User: The target is a bacterial Crp/Fnr family transcriptional regulator: MTFSHTAPESETDETTRKLLFKLPLFNSFDVEELNTLARHMSYIQIDSGECIFKEGDRGNFMGFVVNGVLEVMKKSENGQNITIARITKGFSIGEMSLLDKSPRSATVVAIRPSLMVTLTNKGLDLLTQKHPALGVKLLHKIIRLMGFNMRRTSSRLADLTRDCNQ
The starting binder is a nanobody: QVKLEESGGGLVQAGGSLRLSCAASGRTSSINEVGWFRQTPGKERELVAAIRTVFGATHYADSVKGRFTISRDNAKSTVYLQMNSLKPEDTAVYYCAALSVIRDETYWGPGTQVTVSS

The predicted pose of the binder on its target:
């Protein structure tokens, strides 16, 4: 989301379009679709060490990582922070809170200077209202990312369970 | 927290120029956009100009295009609004605002008065 709420056809988003073009997730979108998507998104640079959000926070955005490294941590049963993933270029954070407004499921910190394209729930709502076919196409891509992350988490859980049985 | 403080307002004759400054302090690294808004009594604040912090993309309200220019300094801690060819209609309190999507926050300065006399 940007201050320019007045028009999705604003000319200010060529930079965002170029950032989206660098991401494999958006390979199946043509130039006109990318231009439209970019008008509903923003971008942010995040310094190393900066906490992006904490487990339990109410969230209103997701991010697509263009550059950098993010670390995902979750508090274990005994209160220790456990790193469960590192997120790099081409992947995303915060999808669940965007779609269902659920609390953040983990804490995310930038461990290197990082650049993200951001999509807020307000931006997604406006996109789907003004461009429903494109909105559905984007949502399918987000769902595929969620599925990929689910399979990675299940595989890691299986590995950790086997190690404990040894 | 982010703190914003405007300066550079004042009284100027129509056709004249002013430059507003917005100094930002605190945790500014999460700010993705800085803008100038203006408000006249009895009306809502309206966006005048905005600049994105990473690559400097700008946006202007139609009423100020070609007359106003938003910019950032090299240290990226100060945002300027250069206002040229001022009109009495530009008379307002001007507010600096900074947007953080990550913090779900908009930070506002206290405002600075600009008065354009005919």
């Amino acid at each position: 989301m940007t201050f320019s709420h007045t028009a999705p056809e604003s000319e200010t988003d060529e930079t965002t379009r170029k950032l989206l073009f660098k991401l494999p997730l958006f390979n199946s979108f043509d130039v006109e679709e990318l231009n439209t998507l970019a008008r509903h998104m923003s971008y942010i640079q995040i310094d190393s060490g900066e906490c992006i959000f904490k487990e339990g926070d109410r969230g209103n955005f997701m991010g697509f990582v263009v550059n950098g490294v993010l670390e995902v941590m979750k508090k274990s049963e005994n209160g220790q922070n456990i790193t469960i993933a590192r997120i790099t270029k081409g992947f995303s954070i915060g999808e669940m809170s965007l779609l269902d407004k659920s609390p953040r499921s983990a804490t995310v910190v930038a461990i290197r200077p990082s650049l993200m394209v951001t999509l807020t729930n307000k931006g997604l709502d406006l996109l789907t209202q003004k461009h429903p076919a494109l909105g559905v196409k984007l949502l399918h891509k987000i769902i595929r990312l969620m599925g990929f992350n689910m399979r990675r988490t299940s595989s890691r859980l299986a590995d950790l369970t086997r190690d404990c049985n040894q | 927290q982010v703190k914003l403080e405007e300066s550079g307002g004042g009284l100027v004759q129509a056709g004249g120029s002013l430059r507003l400054s917005c100094a930002a302090s605190g945790r500014t690294s999460s700010i993705n956009e800085v803008g100038w808004f203006r408000q006249t009594p009895g009306k809502e604040r309206e966006l005048v100009a905005a600049i994105r912090t990473v690559f400097g993309a700008t946006h202007y309200a139609d009423s100020v295009k070609g007359r106003f220019t938003i910019s950032r300094d090299n240290a990226k801690s100060t945002v300027y609004l250069q206002m040229n060819s001022l009109k009495p209609e530009d008379t307002a309190v001007y507010y600096c605002a900074a947007l953080s999507v990550i913090r779900d926050e908009t930070y506002w300065g206290p405002g600075t008065q600009v008065t354009v006399s005919s």
Where do they meet?

Reply: The nanobody covers the target's N-terminal tail, the adjoining helix and a patch of strands around Tyr43 and Ile44. Both chains are numbered sequentially, without an antibody scheme. All structures and outcomes here are computed, and none is measured. Each trial is compared with the incumbent, the best design so far.

User: The first trial is R52Y in CDR2, where arginine touches target Thr2 and Tyr43 and forms a salt bridge with Asp13. Would it outcompete the starting design?

Reply: No, plausibly it would lose. No reliable pose emerges. A rigid aromatic ring may fit poorly here.

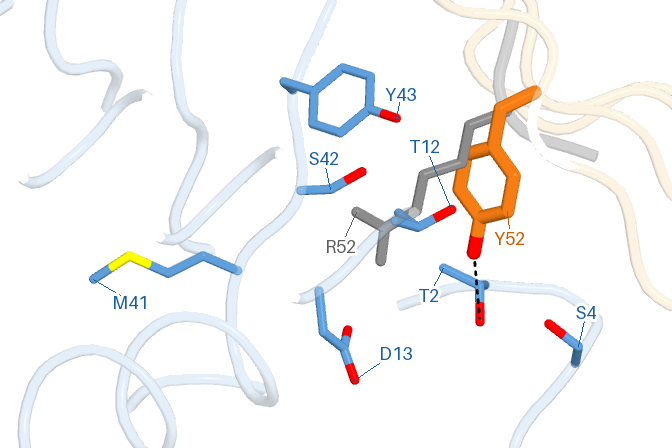
R52Y near target Asp13 and Tyr43, with the old side chain gray, the new one orange and target residues blue. In every panel, a dashed line is a polar contact in that particular model; the text goes by what most predictions agree on, which may be fewer bonds.

User: Leu99 in CDR3 rests against target Thr2 and Phe3. Tell me whether L99G affects binding.

Reply: It seems to: predicted binding improves, and L99G is kept. Glycine only grazes Phe3, and binder Thr106 leaves that ring, but binder Val101 gains contact with target Thr118. A more flexible loop may settle better.

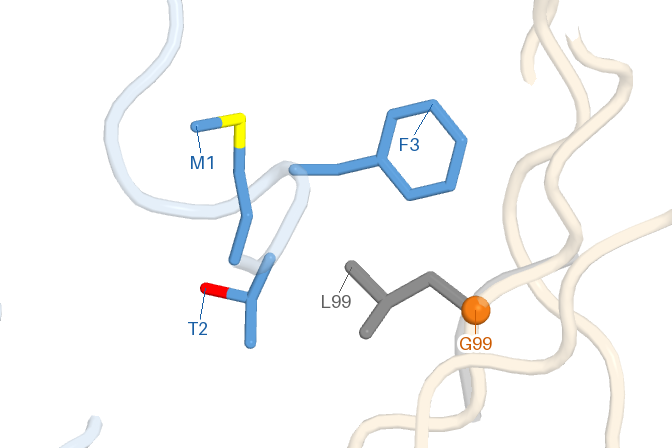
L99G beside target Thr2 and Phe3.

User: Phe55 in CDR2 lies against target Thr15, Tyr43 and Leu115. I'm deciding whether to order F55N. Does it bind better or worse?

Reply: Much worse; predicted binding drops sharply, and the model cannot place the binder with confidence. A small polar amide probably cannot cover this largely hydrophobic patch.

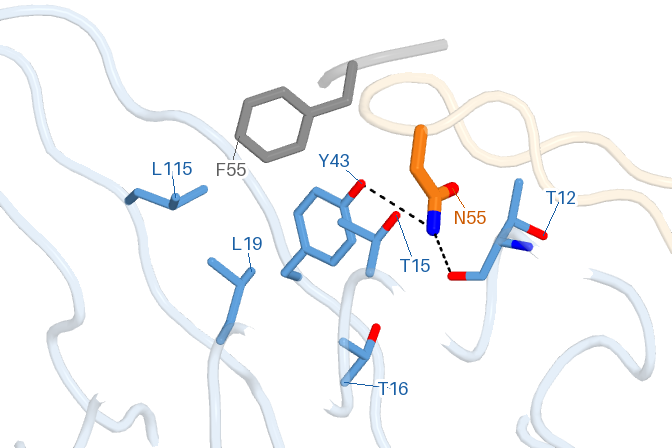
F55N among target Thr15, Tyr43 and Leu115.

User: Ile102 in CDR3 nestles against target Ile44, Ile52 and Phe61. Characterise the outcome of I102V.

Reply: Impaired binding is predicted. Valine only brushes those residues and Ile46, the pose shifts, and binder Ser29 loses its hydrogen bond to target Glu50. One carbon fewer seems to leave the pocket underfilled.

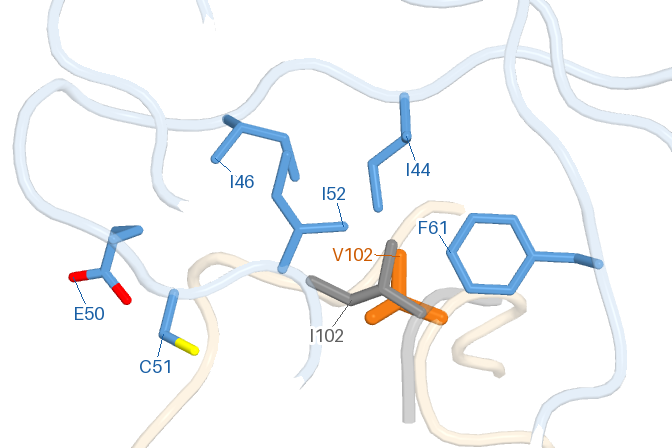
I102V facing target Ile44, Ile52 and Phe61.

User: Asn32 in CDR1 contacts target Ile44. Would N32V outcompete the incumbent?

Reply: No, it would plausibly lose by a wide margin, with no dependable pose. The Ile44 contact doesn't explain this, though valine's branching or lack of polar groups may matter.

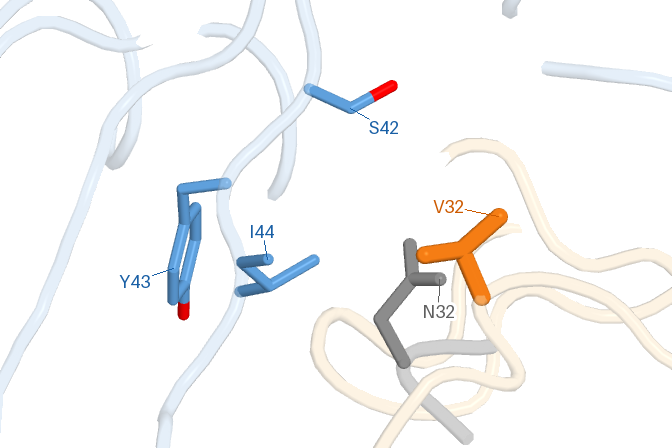
N32V beside target Ser42, Tyr43 and Ile44.

User: Gly35 in CDR1 grazes target Phe3, while Ile102 sits against target Ile44, Ile52 and Phe61. Tell me whether G35T with I102L affects binding.

Reply: It seems to: predicted binding weakens greatly, and the pose is uncertain. Threonine could crowd Phe3, or leucine could be the wrong shape. This trial cannot separate them.

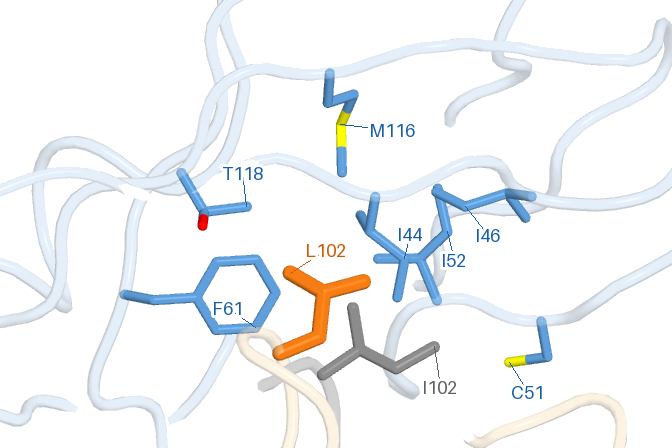
I102L overlaid on the incumbent's pose, near target Ile44, Ile52 and Phe61.

User: Val54 in CDR2 lies along target Tyr43, Ile44 and Gln45. Is V54W a better or worse binder to order?

Reply: Far worse, by prediction. No convincing complex forms, probably because tryptophan is too bulky so close to the strand.

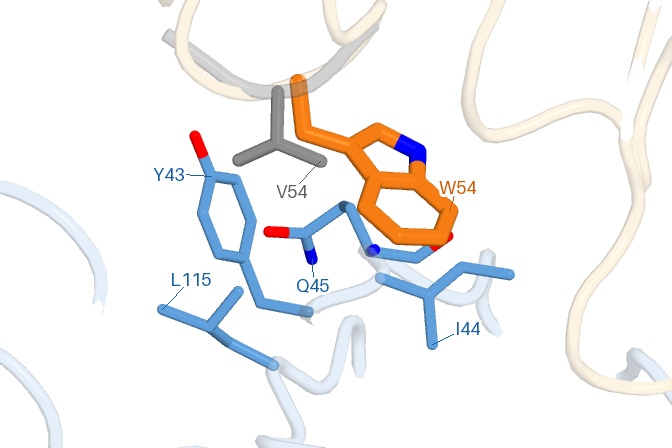
V54W overlaid on the incumbent's pose, along target Tyr43 to Gln45.

User: Arg52 now touches target Ser42 and Tyr43, and Asp104 in CDR3 hydrogen-bonds to target Asn60. Characterise R52P with D104N.

Reply: Improved binding is predicted, and both mutations carry forward. Proline makes no lasting contact, and asparagine only skims target Met1 and Asn60. In CDR1, Ser29 and Ser30 gain hydrogen bonds to the backbones of target Asp47 and Gln45, respectively, while CDR3 loses contact with Thr118 and Ile44. The binder may be reseating, but neither mutation can be credited alone.

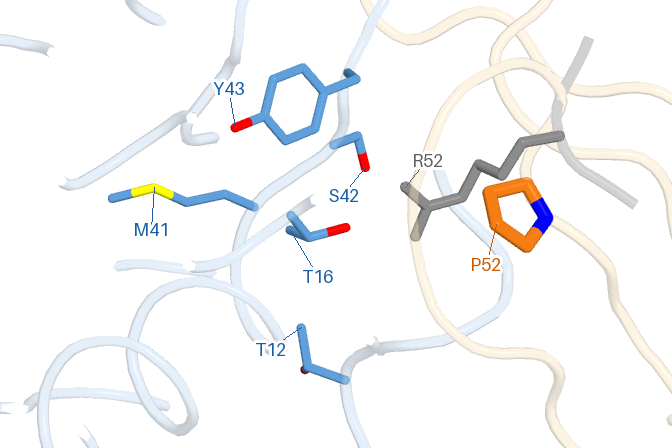
R52P near target Ser42 and Tyr43.

User: Ser29 hydrogen-bonds to target Asp47 and Glu50, and Phe55 covers target Thr15, Leu19 and Tyr43. Would S29I with F55W outcompete the incumbent?

Reply: No, plausibly it would lose heavily. Tryptophan keeps those contacts and adds Thr16, but isoleucine scarcely reaches Glu50. Binder Ser30 trades its bond to Gln45 for one to Glu50. Losing the serine hydroxyl or enlarging the ring could be responsible.

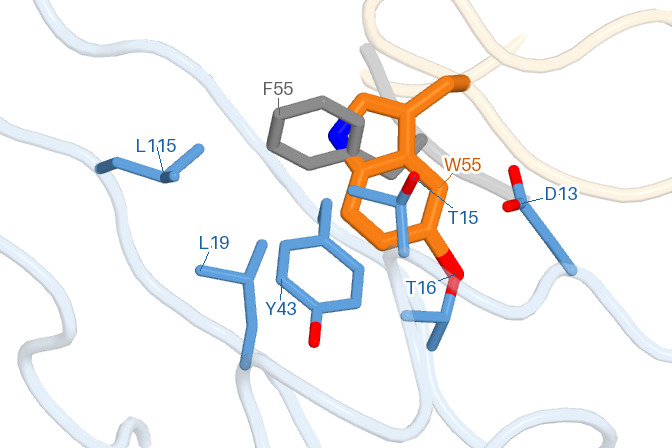
F55W among target Thr15, Thr16, Leu19 and Tyr43.

User: Val54 currently meets target Tyr43 and Ile44. Tell me whether V54I affects binding.

Reply: It seems to: modelled binding weakens, although isoleucine retains both contacts and adds Gln45. Together with the tryptophan result, this suggests little spare room.

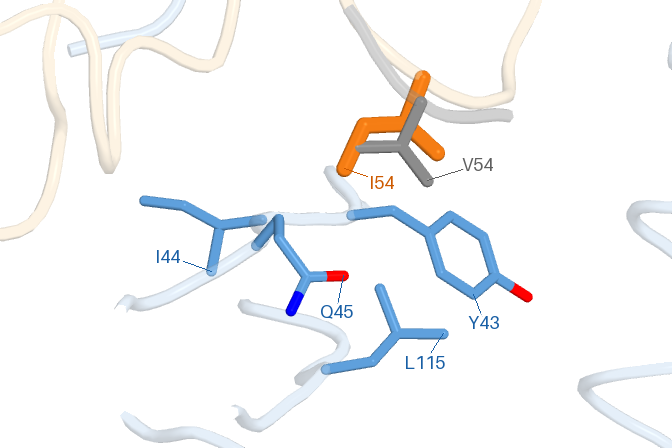
V54I along target Tyr43, Ile44 and Gln45.

User: In CDR3, Ala97 touches target Phe3, and Arg103 forms a salt bridge with target Glu50. If I order A97W with R103H, should I expect better or worse binding?

Reply: Much worse; expected binding falls steeply, with no trustworthy pose. Tryptophan may take the space Phe3 needs, and the shorter, mostly neutral histidine probably forfeits the salt bridge. Either could be the cause.

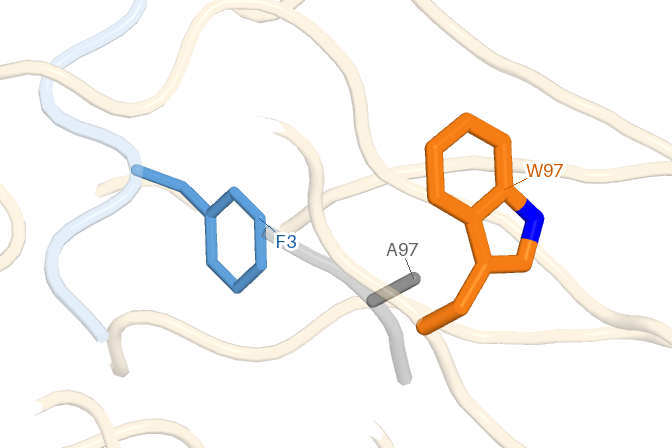
A97W next to target Phe3.

User: Ser29 bonds to target Asp47 and Glu50, while Glu33 in CDR1 touches target Thr2 and Phe3 and bonds to the Phe3 backbone. Characterise S29K with E33S.

Reply: Severely impaired binding is predicted, and the placement is unresolved. Lysine might seem suited to those acidic residues, but the pair may sacrifice hydrogen bonds at both positions. Their separate effects are unknown.

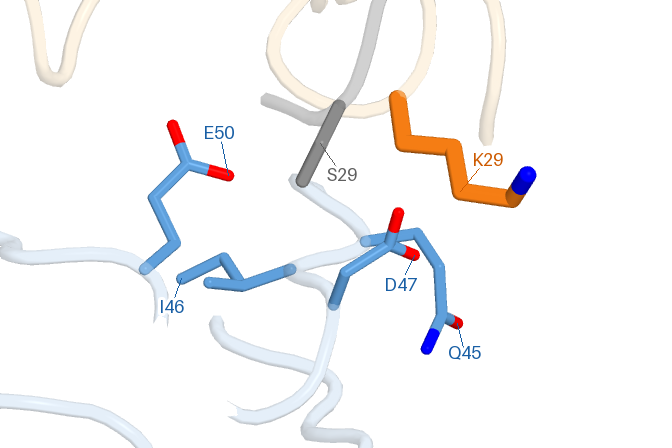
S29K overlaid on the incumbent's pose, near target Asp47 and Glu50.

User: Pro52 has no stable contact with the target. Would P52M outcompete the incumbent?

Reply: Yes, plausibly it would, so it becomes the incumbent. Methionine lies against target Thr12 and Tyr43. Binder Asn32 gains hydrogen bonds to Ser42 and the Tyr43 backbone, and binder Thr58 pairs backbones with Glu11, while Ser29 and Ser30 release Asp47 and Gln45. A flexible, uncharged chain seems to fill a gap that proline leaves open and tyrosine fits badly.

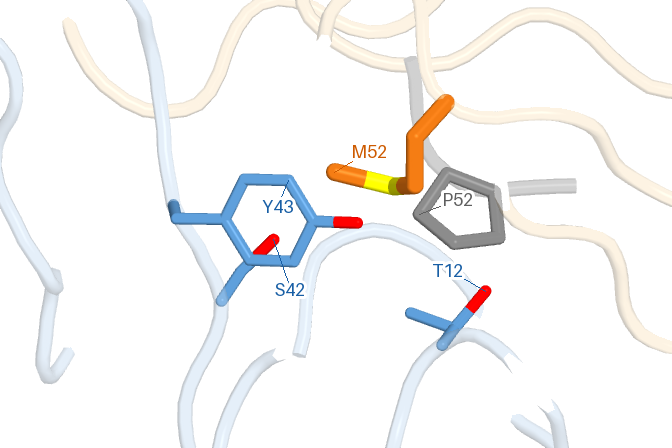
P52M beside target Thr12 and Tyr43.

User: Arg103 now pairs with target Glu50 and hydrogen-bonds to the backbone of target Cys51 and Ile52. Tell me whether R103N affects binding.

Reply: It seems to: computed binding weakens. Asparagine holds no steady contact, and neighbouring Ile102 loses target Ile52. Arginine's reach and charge probably secure this part of CDR3.

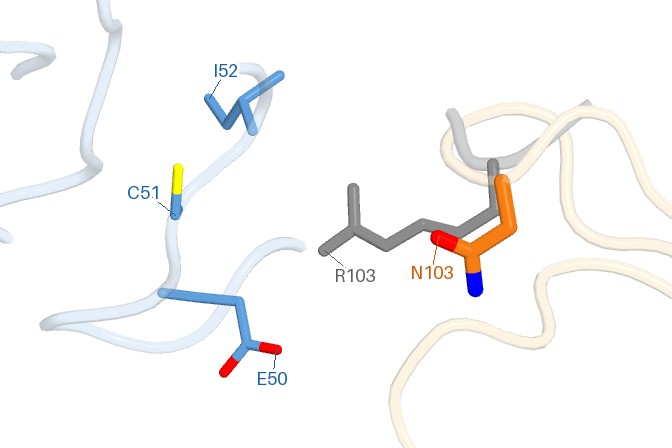
R103N near target Glu50, Cys51 and Ile52.

User: Phe55 sits against target Thr15, Leu19 and Leu115, and Gly56 brushes target Glu11. Would ordering F55Y with G56E get me a better or worse binder?

Reply: A far worse one is predicted, lacking any confident placement. The hydroxyl may be unwelcome among leucines, or the new glutamate may repel Glu11 or strain the loop. Neither mutation is tested alone.

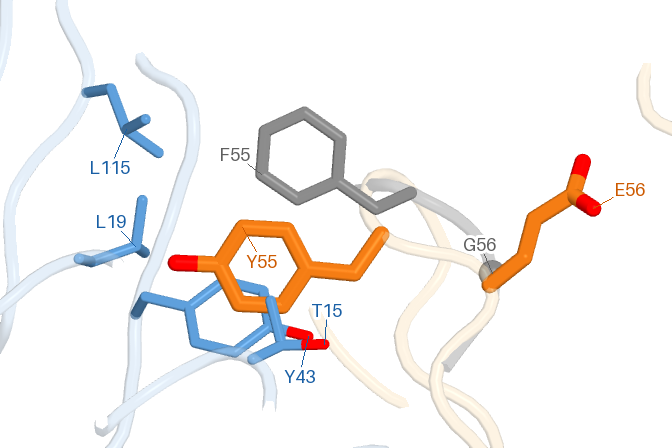
F55Y with G56E overlaid on the incumbent's pose, near target Thr15, Leu19 and Leu115.

User: Ser29 now makes only glancing contact with target Glu50. Characterise S29R.

Reply: Impaired binding is predicted. Arginine just skims Asp47 and Glu50, without a salt bridge, and binder Val101 loses target Ile44. Nearby opposite charges apparently aren't enough to make a long side chain useful.

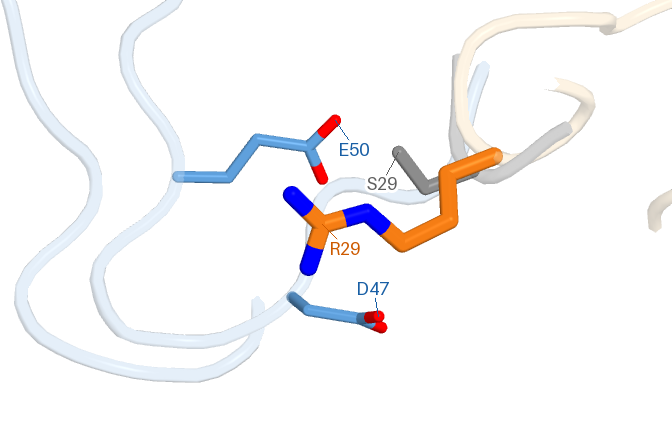
S29R near target Asp47 and Glu50.

User: Thr58 in CDR2 pairs its backbone with target Glu11 and Thr12, and its side chain also bonds to Glu11. Would T58Y outcompete the incumbent?

Reply: No, plausibly it would lose badly. No credible pose remains. The large ring probably disrupts the close backbone pairing that threonine's hydroxyl supports.

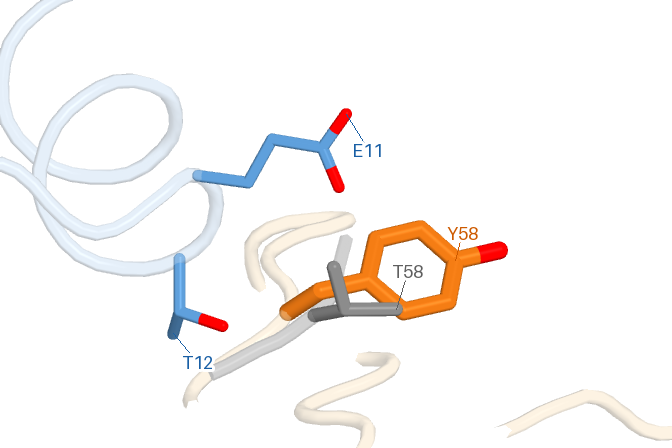
T58Y overlaid on the incumbent's pose, beside target Glu11 and Thr12.

User: Which design comes out best overall?

Reply: The one carrying L99G, D104N and R52M, reached through proline. Its interface is modelled with confidence, and it is predicted to bind far better than the starting design.
Its sequence is: QVKLEESGGGLVQAGGSLRLSCAASGRTSSINEVGWFRQTPGKERELVAAIMTVFGATHYADSVKGRFTISRDNAKSTVYLQMNSLKPEDTAVYYCAAGSVIRNETYWGPGTQVTVSS

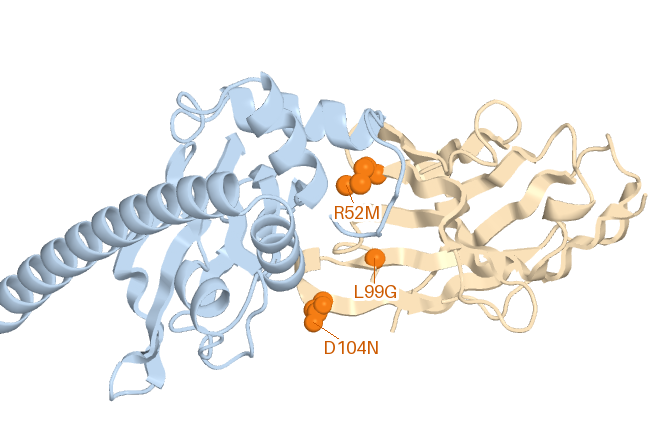
The final complex, with the target pale blue, the binder pale orange and side chains differing from the start as orange spheres.

User: What does this target want from a binder?

Reply: The predictions favor closely fitted hydrophobic side chains. On the binder, that means Phe55 against target Thr15, Leu19 and Leu115, Ile102 against target Ile44, Ile52 and Phe61, compact Val54 along the strand, and flexible Met52 against target Thr12 and Tyr43. Binder Glu33, Phe37, Leu47, Ala50 and Ala97 cradle target Phe3, and glycine is preferred to leucine at binder position 99.

The favored polar anchors are binder Asn32 at target Ser42 and Tyr43, Thr58 at Glu11 and Thr12, and Arg103 at Glu50. Binder Asn104 bonds to target Asn60, though its own benefit is untested.

The predictions argue against aromatic rings at binder positions 52 and 58, anything larger than valine at 54, a small polar residue at 55, valine at 32 or 102, and arginine at 29. They also favor keeping a long, positive side chain at 103.